The site on the nitrogen fixation protein NifT poses a problem of mixed chemistry. Its strands and adjoining loops place aliphatic and aromatic side chains among acidic and basic ones, so a binder must cover nonpolar surface while accommodating charges of both signs. The binder here is a 126-residue nanobody, and both chains are numbered sequentially, without an antibody numbering scheme.

Target sequence: MPEVILRRNAQGTLLCYVAKRDLEAAVVAMEHDAEDRWGGTLSLANGERFFIEPRSSRPALPVTLRANKV

Starting nanobody: QVQLQESGGGLVAAGGSLRLSCAASGNTDDIAMMGWYRQAPGKERELVASILGTRIAKYADSVKGRFTISRDNAKNTVYLAMASLKPEDTAVYYCAAIFDEDFDFRNWENPRFDYWGQGTQVTVSS

Backbone model:
């Protein structure tokens, strides 16, 4: 079960840290990024994509989530 | 099991700098998080800095902007670069670690460390 941490750095960049791989990359796209719908497919700057279960509200960051590589 | 050995402590004038090192031996690839604690005379041990993997660092408010934690790419050494030192930074500094199997990834901001070094004294004179 992979888990990721989503966080913003001091420059405001959204970063995705992938547990067990010690890998962090910027999130360049997110399928849903609205106040009332957030999540879905994340596209990372390294070319990888992850799916996080969409939810009905934007969470506070940092947040730990289950993410499946797609 | 991991074994932790701190070095780099000493006496320094206020405003000065020191760099602490902690060498880990054993199963260092299984260490999820490393950190630095300090304990001043008559005070409880406090977390100074922690680093998840080699990427995500967190600091106590009292040292933010002055101290930098880092971990080398081989993951067997953690560092604490200490700048703009103040007399109140005087303490014994301890390296600490937690393994992946014991690590609560959902509570990474409030780690509970299981492994500790012997400590290294830092004394900041006025």
């Amino acid at each position: 079960m992979p888990e990721v941490i989503l966080r913003r750095n001091a420059q405001g960049t959204l970063l995705c840290y992938v547990a067990k791989r010690d890998l962090e990359a910027a999130v360049v796209a997110m399928e849903h990024d609205a106040e009332d719908r957030w999540g879905g497919t994340l596209s990372l700057a390294n070319g990888e994509r992850f799916f996080i279960e969409p939810r009905s509200s934007r969470p506070a960051l940092p947040v730990t989530l289950r993410a499946n590589k797609v | 099991q991991v074994q932790l050995q701190e070095s780099g402590g000493g006496l320094v004038a206020a405003g000065g700098s020191l760099r602490l090192s902690c060498a880990a031996s054993g199963n260092t690839d299984d260490i999820a998080m490393m950190g630095w604690y300090r304990q001043a005379p008559g005070k409880e041990r406090e977390l100074v800095a922690s680093i998840l993997g080699t990427r995500i660092a967190k600091y106590a408010d009292s040292v933010k902007g002055r101290f930098t934690i880092s971990r080398d790419n081989a993951k067997n050494t953690v560092y604490l670069a200490m700048a703009s030192l103040k007399p109140e930074d005087t303490a014994v500094y301890y390296c600490a670690a937690i393994f992946d199997e014991d690590f609560d990834f959902r509570n990474w901001e409030n780690p509970r460390f299981d492994y500790w070094g012997q400590g290294t004294q830092v004394t900041v004179s006025s």

All structures and outcomes come from computational prediction, and none has been confirmed by experiment.

In the starting model, the nanobody's CDR2 lies against target R7, Y17 and D22, and its framework residue K75 forms a salt bridge with D22. CDR3 covers a patch that includes target E3, I5, A19, P62 and T64. Every change is made in the nanobody, and each trial is built on and compared with the current lead, initially this starting design.

## Trial 1

T54E + E109R is predicted to weaken binding. In the current lead, T54 of CDR2 rests against target D22 and hydrogen-bonds to it through backbone and side chain, while E109 of CDR3 only grazes target P62. The variant has no reliable docked structure. A glutamate beside D22 would plausibly be repelled, although the charge reversal at 109 may also contribute.

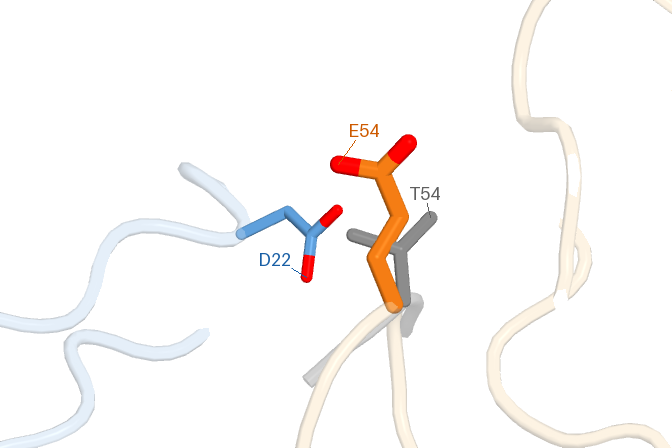
T54E near target D22, overlaid on the earlier design's pose, with the old side chain gray, the new one orange and target residues blue. These views use one predicted model apiece and draw its polar contacts as dashes; the discussion ignores those that don't recur across predictions.

## Trial 2

With F105M + W108M, computed binding goes down. Both positions are in CDR3, where F105 lies across target E3, V4, I5, Y17, A19 and T64, and W108 covers I5 and P62. The variant cannot be placed with confidence. Methionine is hydrophobic but flexible, and may be a poor substitute for a flat ring at either position.

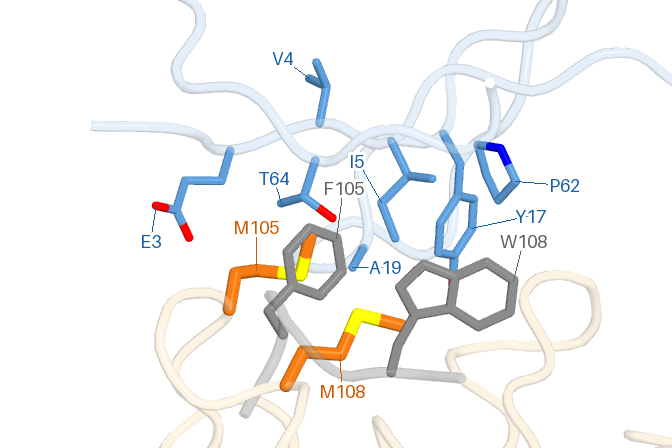
F105M + W108M with target E3, V4, I5, Y17, A19, P62 and T64.

## Trial 3

Predicted affinity decreases with I56D + D100Q. I56 of CDR2 sits against target R7 and Y17, whereas D100 of CDR3 has no persistent partner on the target. Aspartate might in principle pair with R7, but no dependable binding mode emerges. The loss of nonpolar contact at 56 is a likely cause, though it is not tested alone.

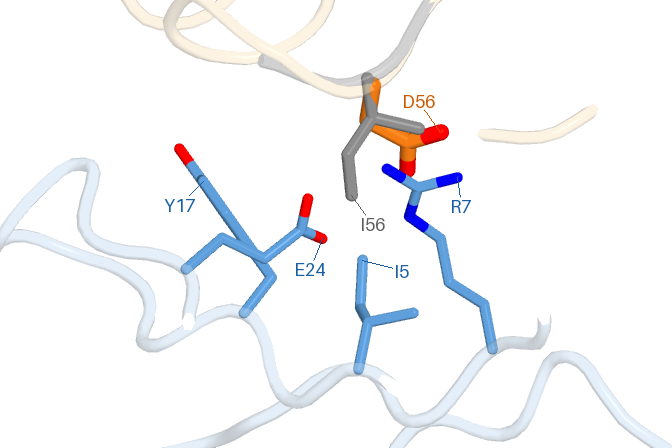
I56D overlaid on the earlier pose, with target I5, R7, Y17 and E24.

## Trial 4

T54I + F105A lowers computed binding. Isoleucine lacks the hydroxyl that T54 offers to target D22, and alanine removes the ring that spans the target surface around I5, Y17 and A19. The modelled complex becomes uncertain, and either loss could be responsible.

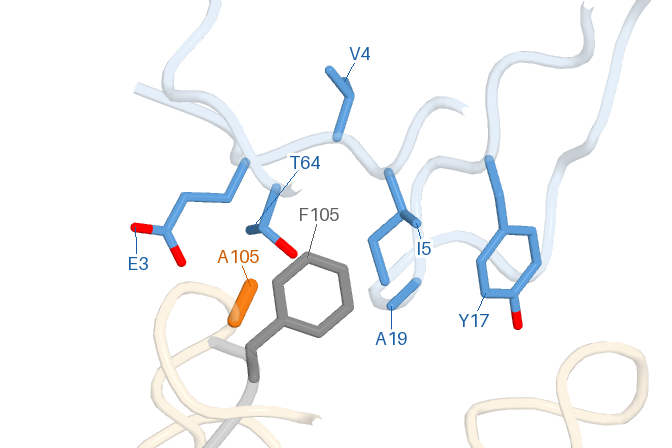
F105A with target E3, V4, I5, Y17, A19 and T64.

## Trial 5

The single change L52Y is predicted to weaken binding. L52 of CDR2 leans on the ring of target Y17, and with tyrosine in its place the nanobody has no well-defined position. The space beside Y17 may suit leucine's shape better than a longer, rigid side chain with a polar tip.

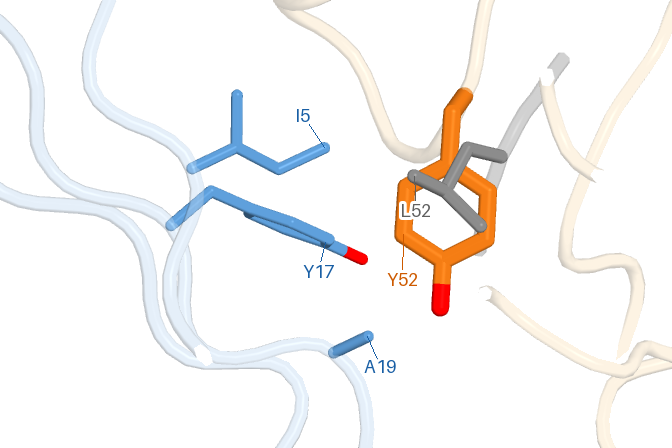
L52Y with target I5, Y17 and A19.

## Trial 6

Computed binding goes down with L52E, and the docking is again unreliable. Glutamate puts a carboxylate where leucine meets target Y17, and shielding that charge from water would be costly. Together with the tyrosine result, this suggests a preference for a medium-sized, nonpolar side chain.

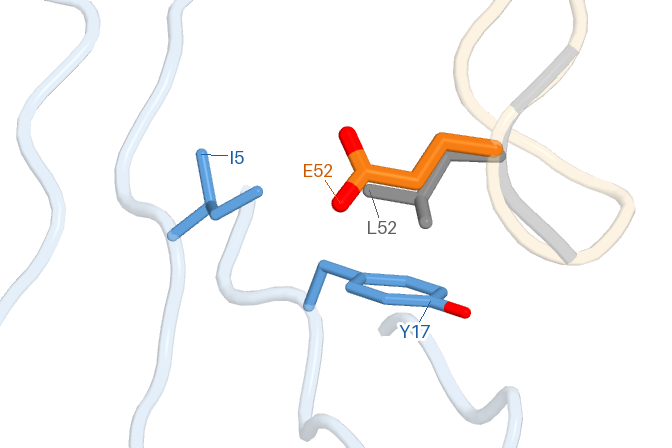
L52E overlaid on the earlier pose, with target I5 and Y17.

## Trial 7

R106Y increases predicted affinity. R106 of CDR3 forms a salt bridge with target E3 but also lies near the like charge of target R66. Tyrosine gives up the salt bridge and rests against E3 and T64, so the gain may come from exchanging mixed electrostatics for neutral packing.

The neighbouring F105 also changes partners, leaving target E3, V4 and I5, reaching K20, and forming a hydrogen bond from its backbone to T64. This rearrangement may be part of the benefit. The variant becomes the current lead.

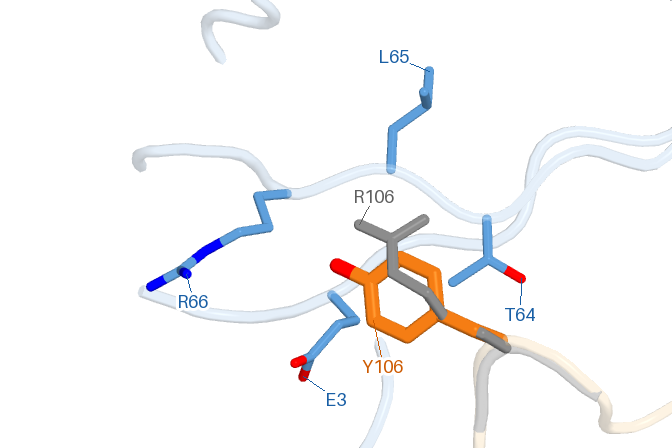
R106Y with target E3, T64, L65 and R66.

## Trial 8

With R55H + F105Y, computed binding goes up by a large margin. R55 of CDR2 contacts target Y17 and E24 and hydrogen-bonds to the backbone of D22. Histidine keeps the Y17 and E24 contacts, still hydrogen-bonds to D22, and adds packing against D22 and L23. Its compact ring may fit this stretch more closely than a long arginine does.

Y105 retains the contact with target A19 and the backbone hydrogen bond to T64 but no longer touches K20, which now forms a salt bridge with nanobody D100. The gain cannot be divided between the two changes, and both are carried forward.

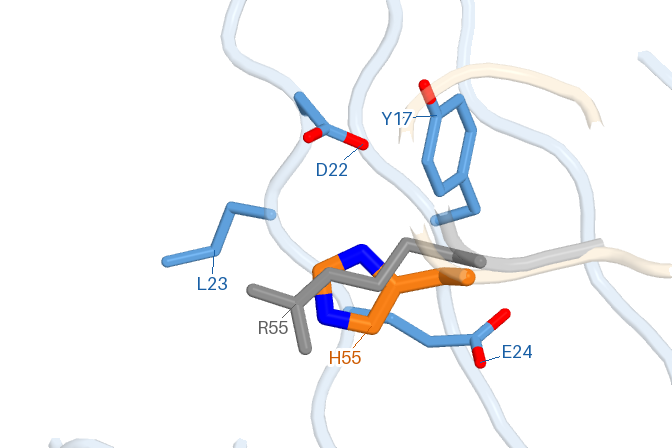
R55H with target Y17, D22, L23 and E24.

## Trial 9

Y105P + Y106V is predicted to weaken binding greatly, and yields no trustworthy complex. The pair removes the rings that meet target A19, E3 and T64. Proline also constrains the loop and lacks an amide hydrogen, which could disturb the backbone hydrogen bond from position 105 to T64.

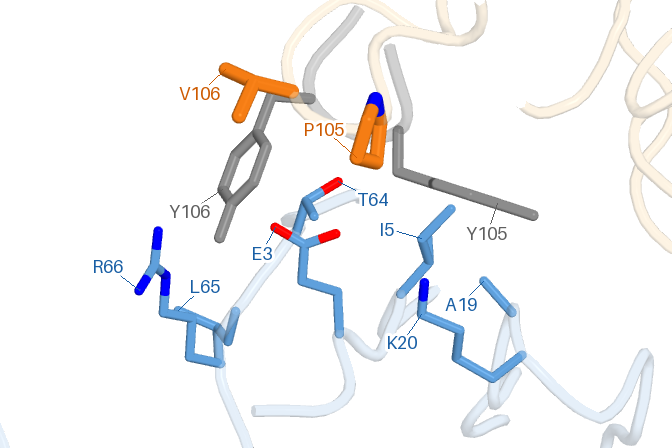
Y105P + Y106V with target E3, I5, A19, K20, T64, L65 and R66.

## Trial 10

Predicted affinity decreases sharply with L52G + Y106D. Glycine leaves no side chain to meet target Y17, and aspartate replaces the ring lying on E3 and T64 with a charge that E3 could repel. Both CDR2 and CDR3 are affected, and the variant finds no convincing placement.

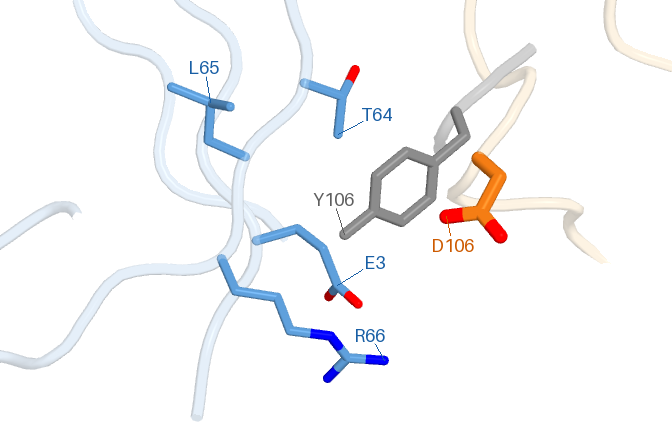
Y106D overlaid on the earlier pose, with target E3, T64, L65 and R66.

## Trial 11

For I56F + Y106D, the drop in computed binding is large, and the binding mode is unresolved. Phenylalanine keeps position 56 nonpolar but may crowd target R7 and Y17. This trial shares Y106D with the previous one, so an acid near target E3 is a plausible common cause, and the effect of F56 itself remains unknown.

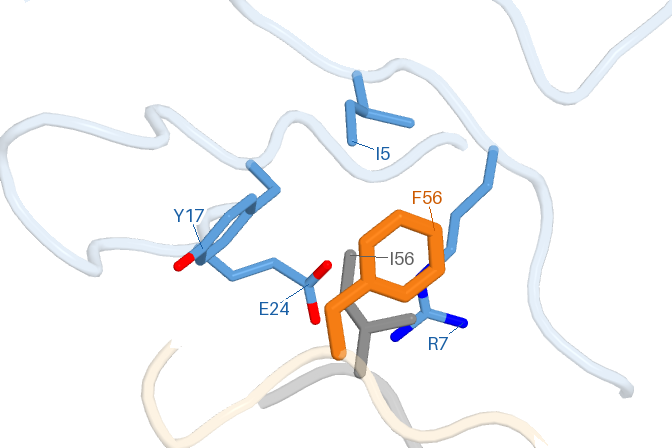
I56F with target I5, R7, Y17 and E24.

## Trial 12

G53Q + Y106W greatly decreases predicted affinity. G53 of CDR2 only brushes target Y17 and D22, and may leave little room for a side chain. Tryptophan preserves aromatic character beside target E3 and T64 but is bulkier than tyrosine. Crowding at either position is possible, although the modelled structure is too uncertain to show it.

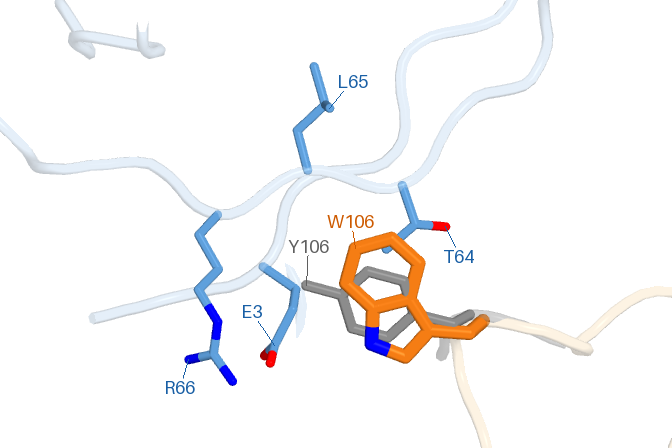
Y106W overlaid on the earlier pose, with target E3, T64, L65 and R66.

## Trial 13

Computed binding goes down steeply with L52T + G53S, and no reliable arrangement is found. Threonine is shorter and more polar than the leucine that meets target Y17. Serine is small, but may restrict a backbone conformation that glycine permits. Even modest changes to this part of CDR2 appear poorly tolerated when combined.

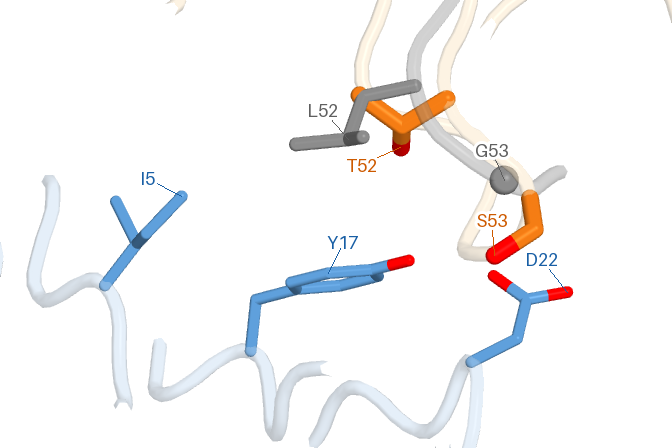
L52T + G53S overlaid on the earlier pose, with target I5, Y17 and D22.

## Trial 14

W108F leaves predicted affinity essentially unchanged. Phenylalanine covers target I5 and P62 just as tryptophan does, which suggests that a single aromatic ring is enough and the indole nitrogen is dispensable. The current lead keeps W108.

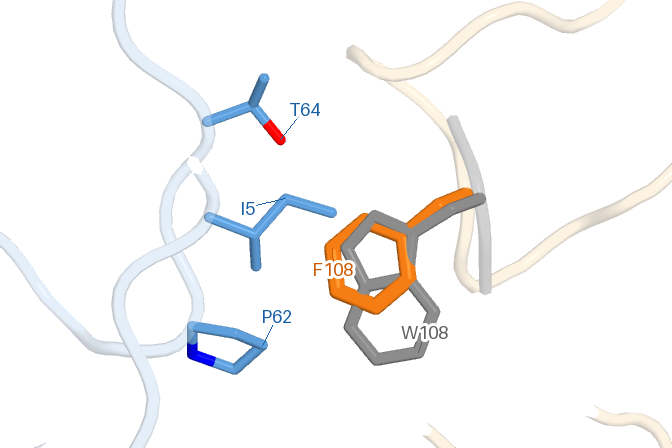
W108F with target I5, P62 and T64.

## Trial 15

T54S + Y106N is predicted to weaken binding. Serine preserves the hydrogen bonding of T54 to target D22 but loses its packing there. Asparagine still touches target T64 and hydrogen-bonds to E3 instead of lying against it. The complex stays well defined, so the decline may reflect reduced surface contact at one or both positions, for which the new hydrogen bond does not compensate.

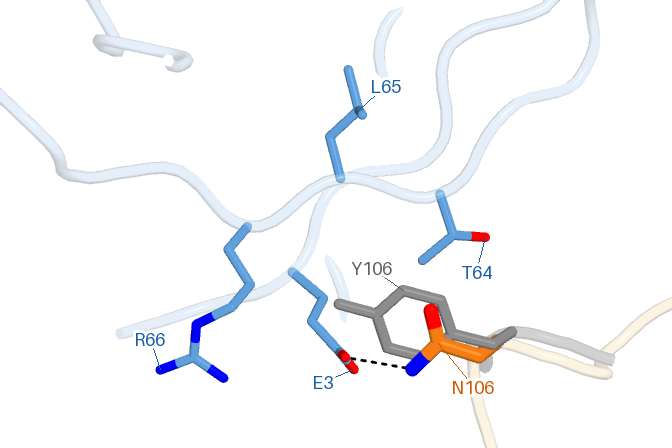
Y106N with target E3, T64, L65 and R66.

## Trial 16

With T28V + D100N, computed binding goes up. Position 28, in CDR1, has no lasting contact with the target before or after the change. N100 stays against target K20 but loses the salt bridge made by D100, while nanobody Y105 gains contact with K20.

A neutral amide may let the lysine settle against the tyrosine ring, but the contacts do not fully explain the gain, and a contribution from V28 cannot be excluded. Both changes enter the current lead.

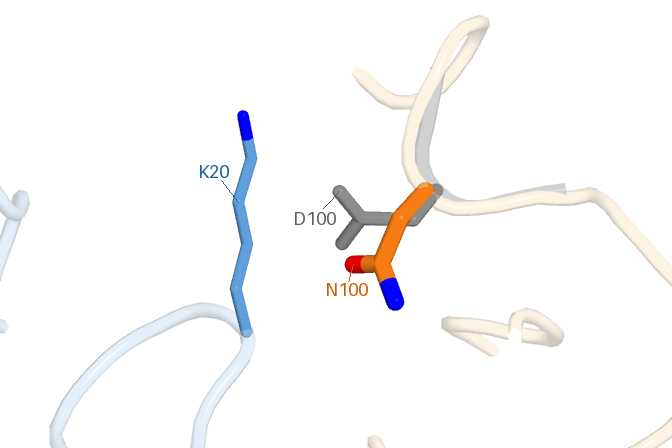
D100N with target K20.

## Trial 17

L52R + I56L causes a large decrease in predicted affinity. In the current lead, L52 meets target Y17, and I56 contacts I5, R7 and Y17. Arginine brings length and charge to this largely nonpolar cluster, and leucine moves the branch point at 56. The variant cannot be docked with confidence. The result fits the other losses at position 52, though I56L may add to it.

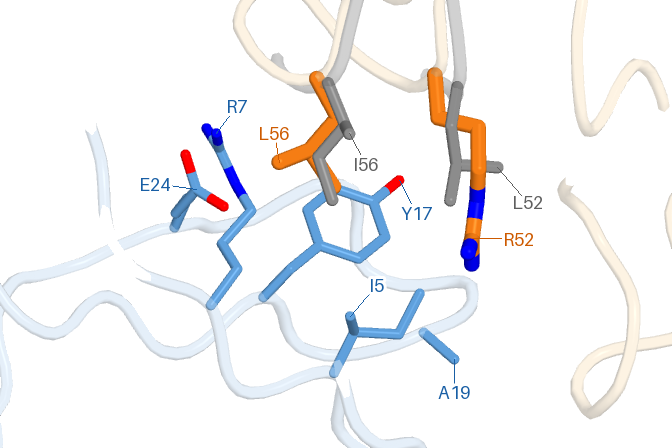
I56L + L52R overlaid on the earlier pose, with target I5, R7, Y17, A19 and E24.

## The final design

The best design overall is that of trial 16, which carries T28V + R55H + D100N + F105Y + R106Y. Its predicted binding is far stronger than that of the starting nanobody, and its interface is modelled with confidence.

Final nanobody: QVQLQESGGGLVAAGGSLRLSCAASGNVDDIAMMGWYRQAPGKERELVASILGTHIAKYADSVKGRFTISRDNAKNTVYLAMASLKPEDTAVYYCAAIFNEDFDYYNWENPRFDYWGQGTQVTVSS

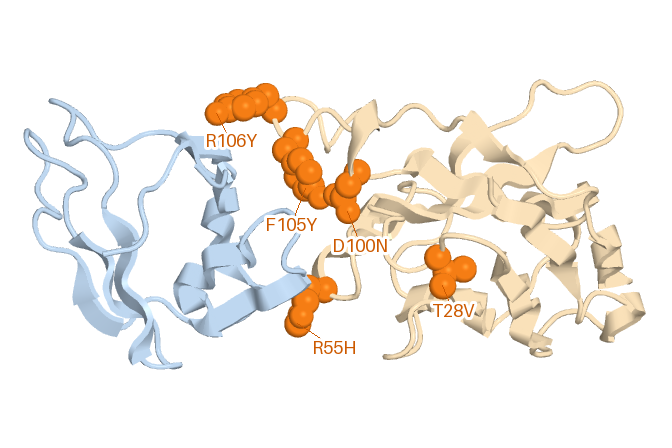
The final complex, with the target pale blue, the nanobody pale orange and side chains that differ from the start shown as orange spheres.

## What the predictions favor on NifT

Around target Y17, the predictions favor aliphatic side chains in CDR2, with leucine at nanobody position 52 and isoleucine at 56, and a glycine at 53. Target D22 is served by the hydroxyl and methyl of nanobody T54 and by a salt bridge from K75, a position never varied. The favored design adds a compact polar ring, H55, which lies along target Y17, D22, L23 and E24 and hydrogen-bonds to the D22 backbone.

In CDR3, the predictions favor aromatic rings. Nanobody Y105 covers target A19 and K20, hydrogen-bonds to the K20 backbone, and uses its own backbone to bond to T64. Y106 lies on target E3 and T64, and either tryptophan or phenylalanine at 108 covers I5 and P62. Neutral N100 beside target K20 is compatible with the best predicted binding, so a salt bridge there appears unnecessary.

The clearest things to avoid, on these predictions, are tyrosine or glutamate at 52 and a return to arginine at 106, close to target R66. Paired changes also argue, less directly, against acids at 54, 56 or 106, side chains at 53, tryptophan at 106, and the loss of the CDR3 rings. Overall, the models favor well-fitted neutral side chains and hydrogen bonds over an attempt to pair every target charge.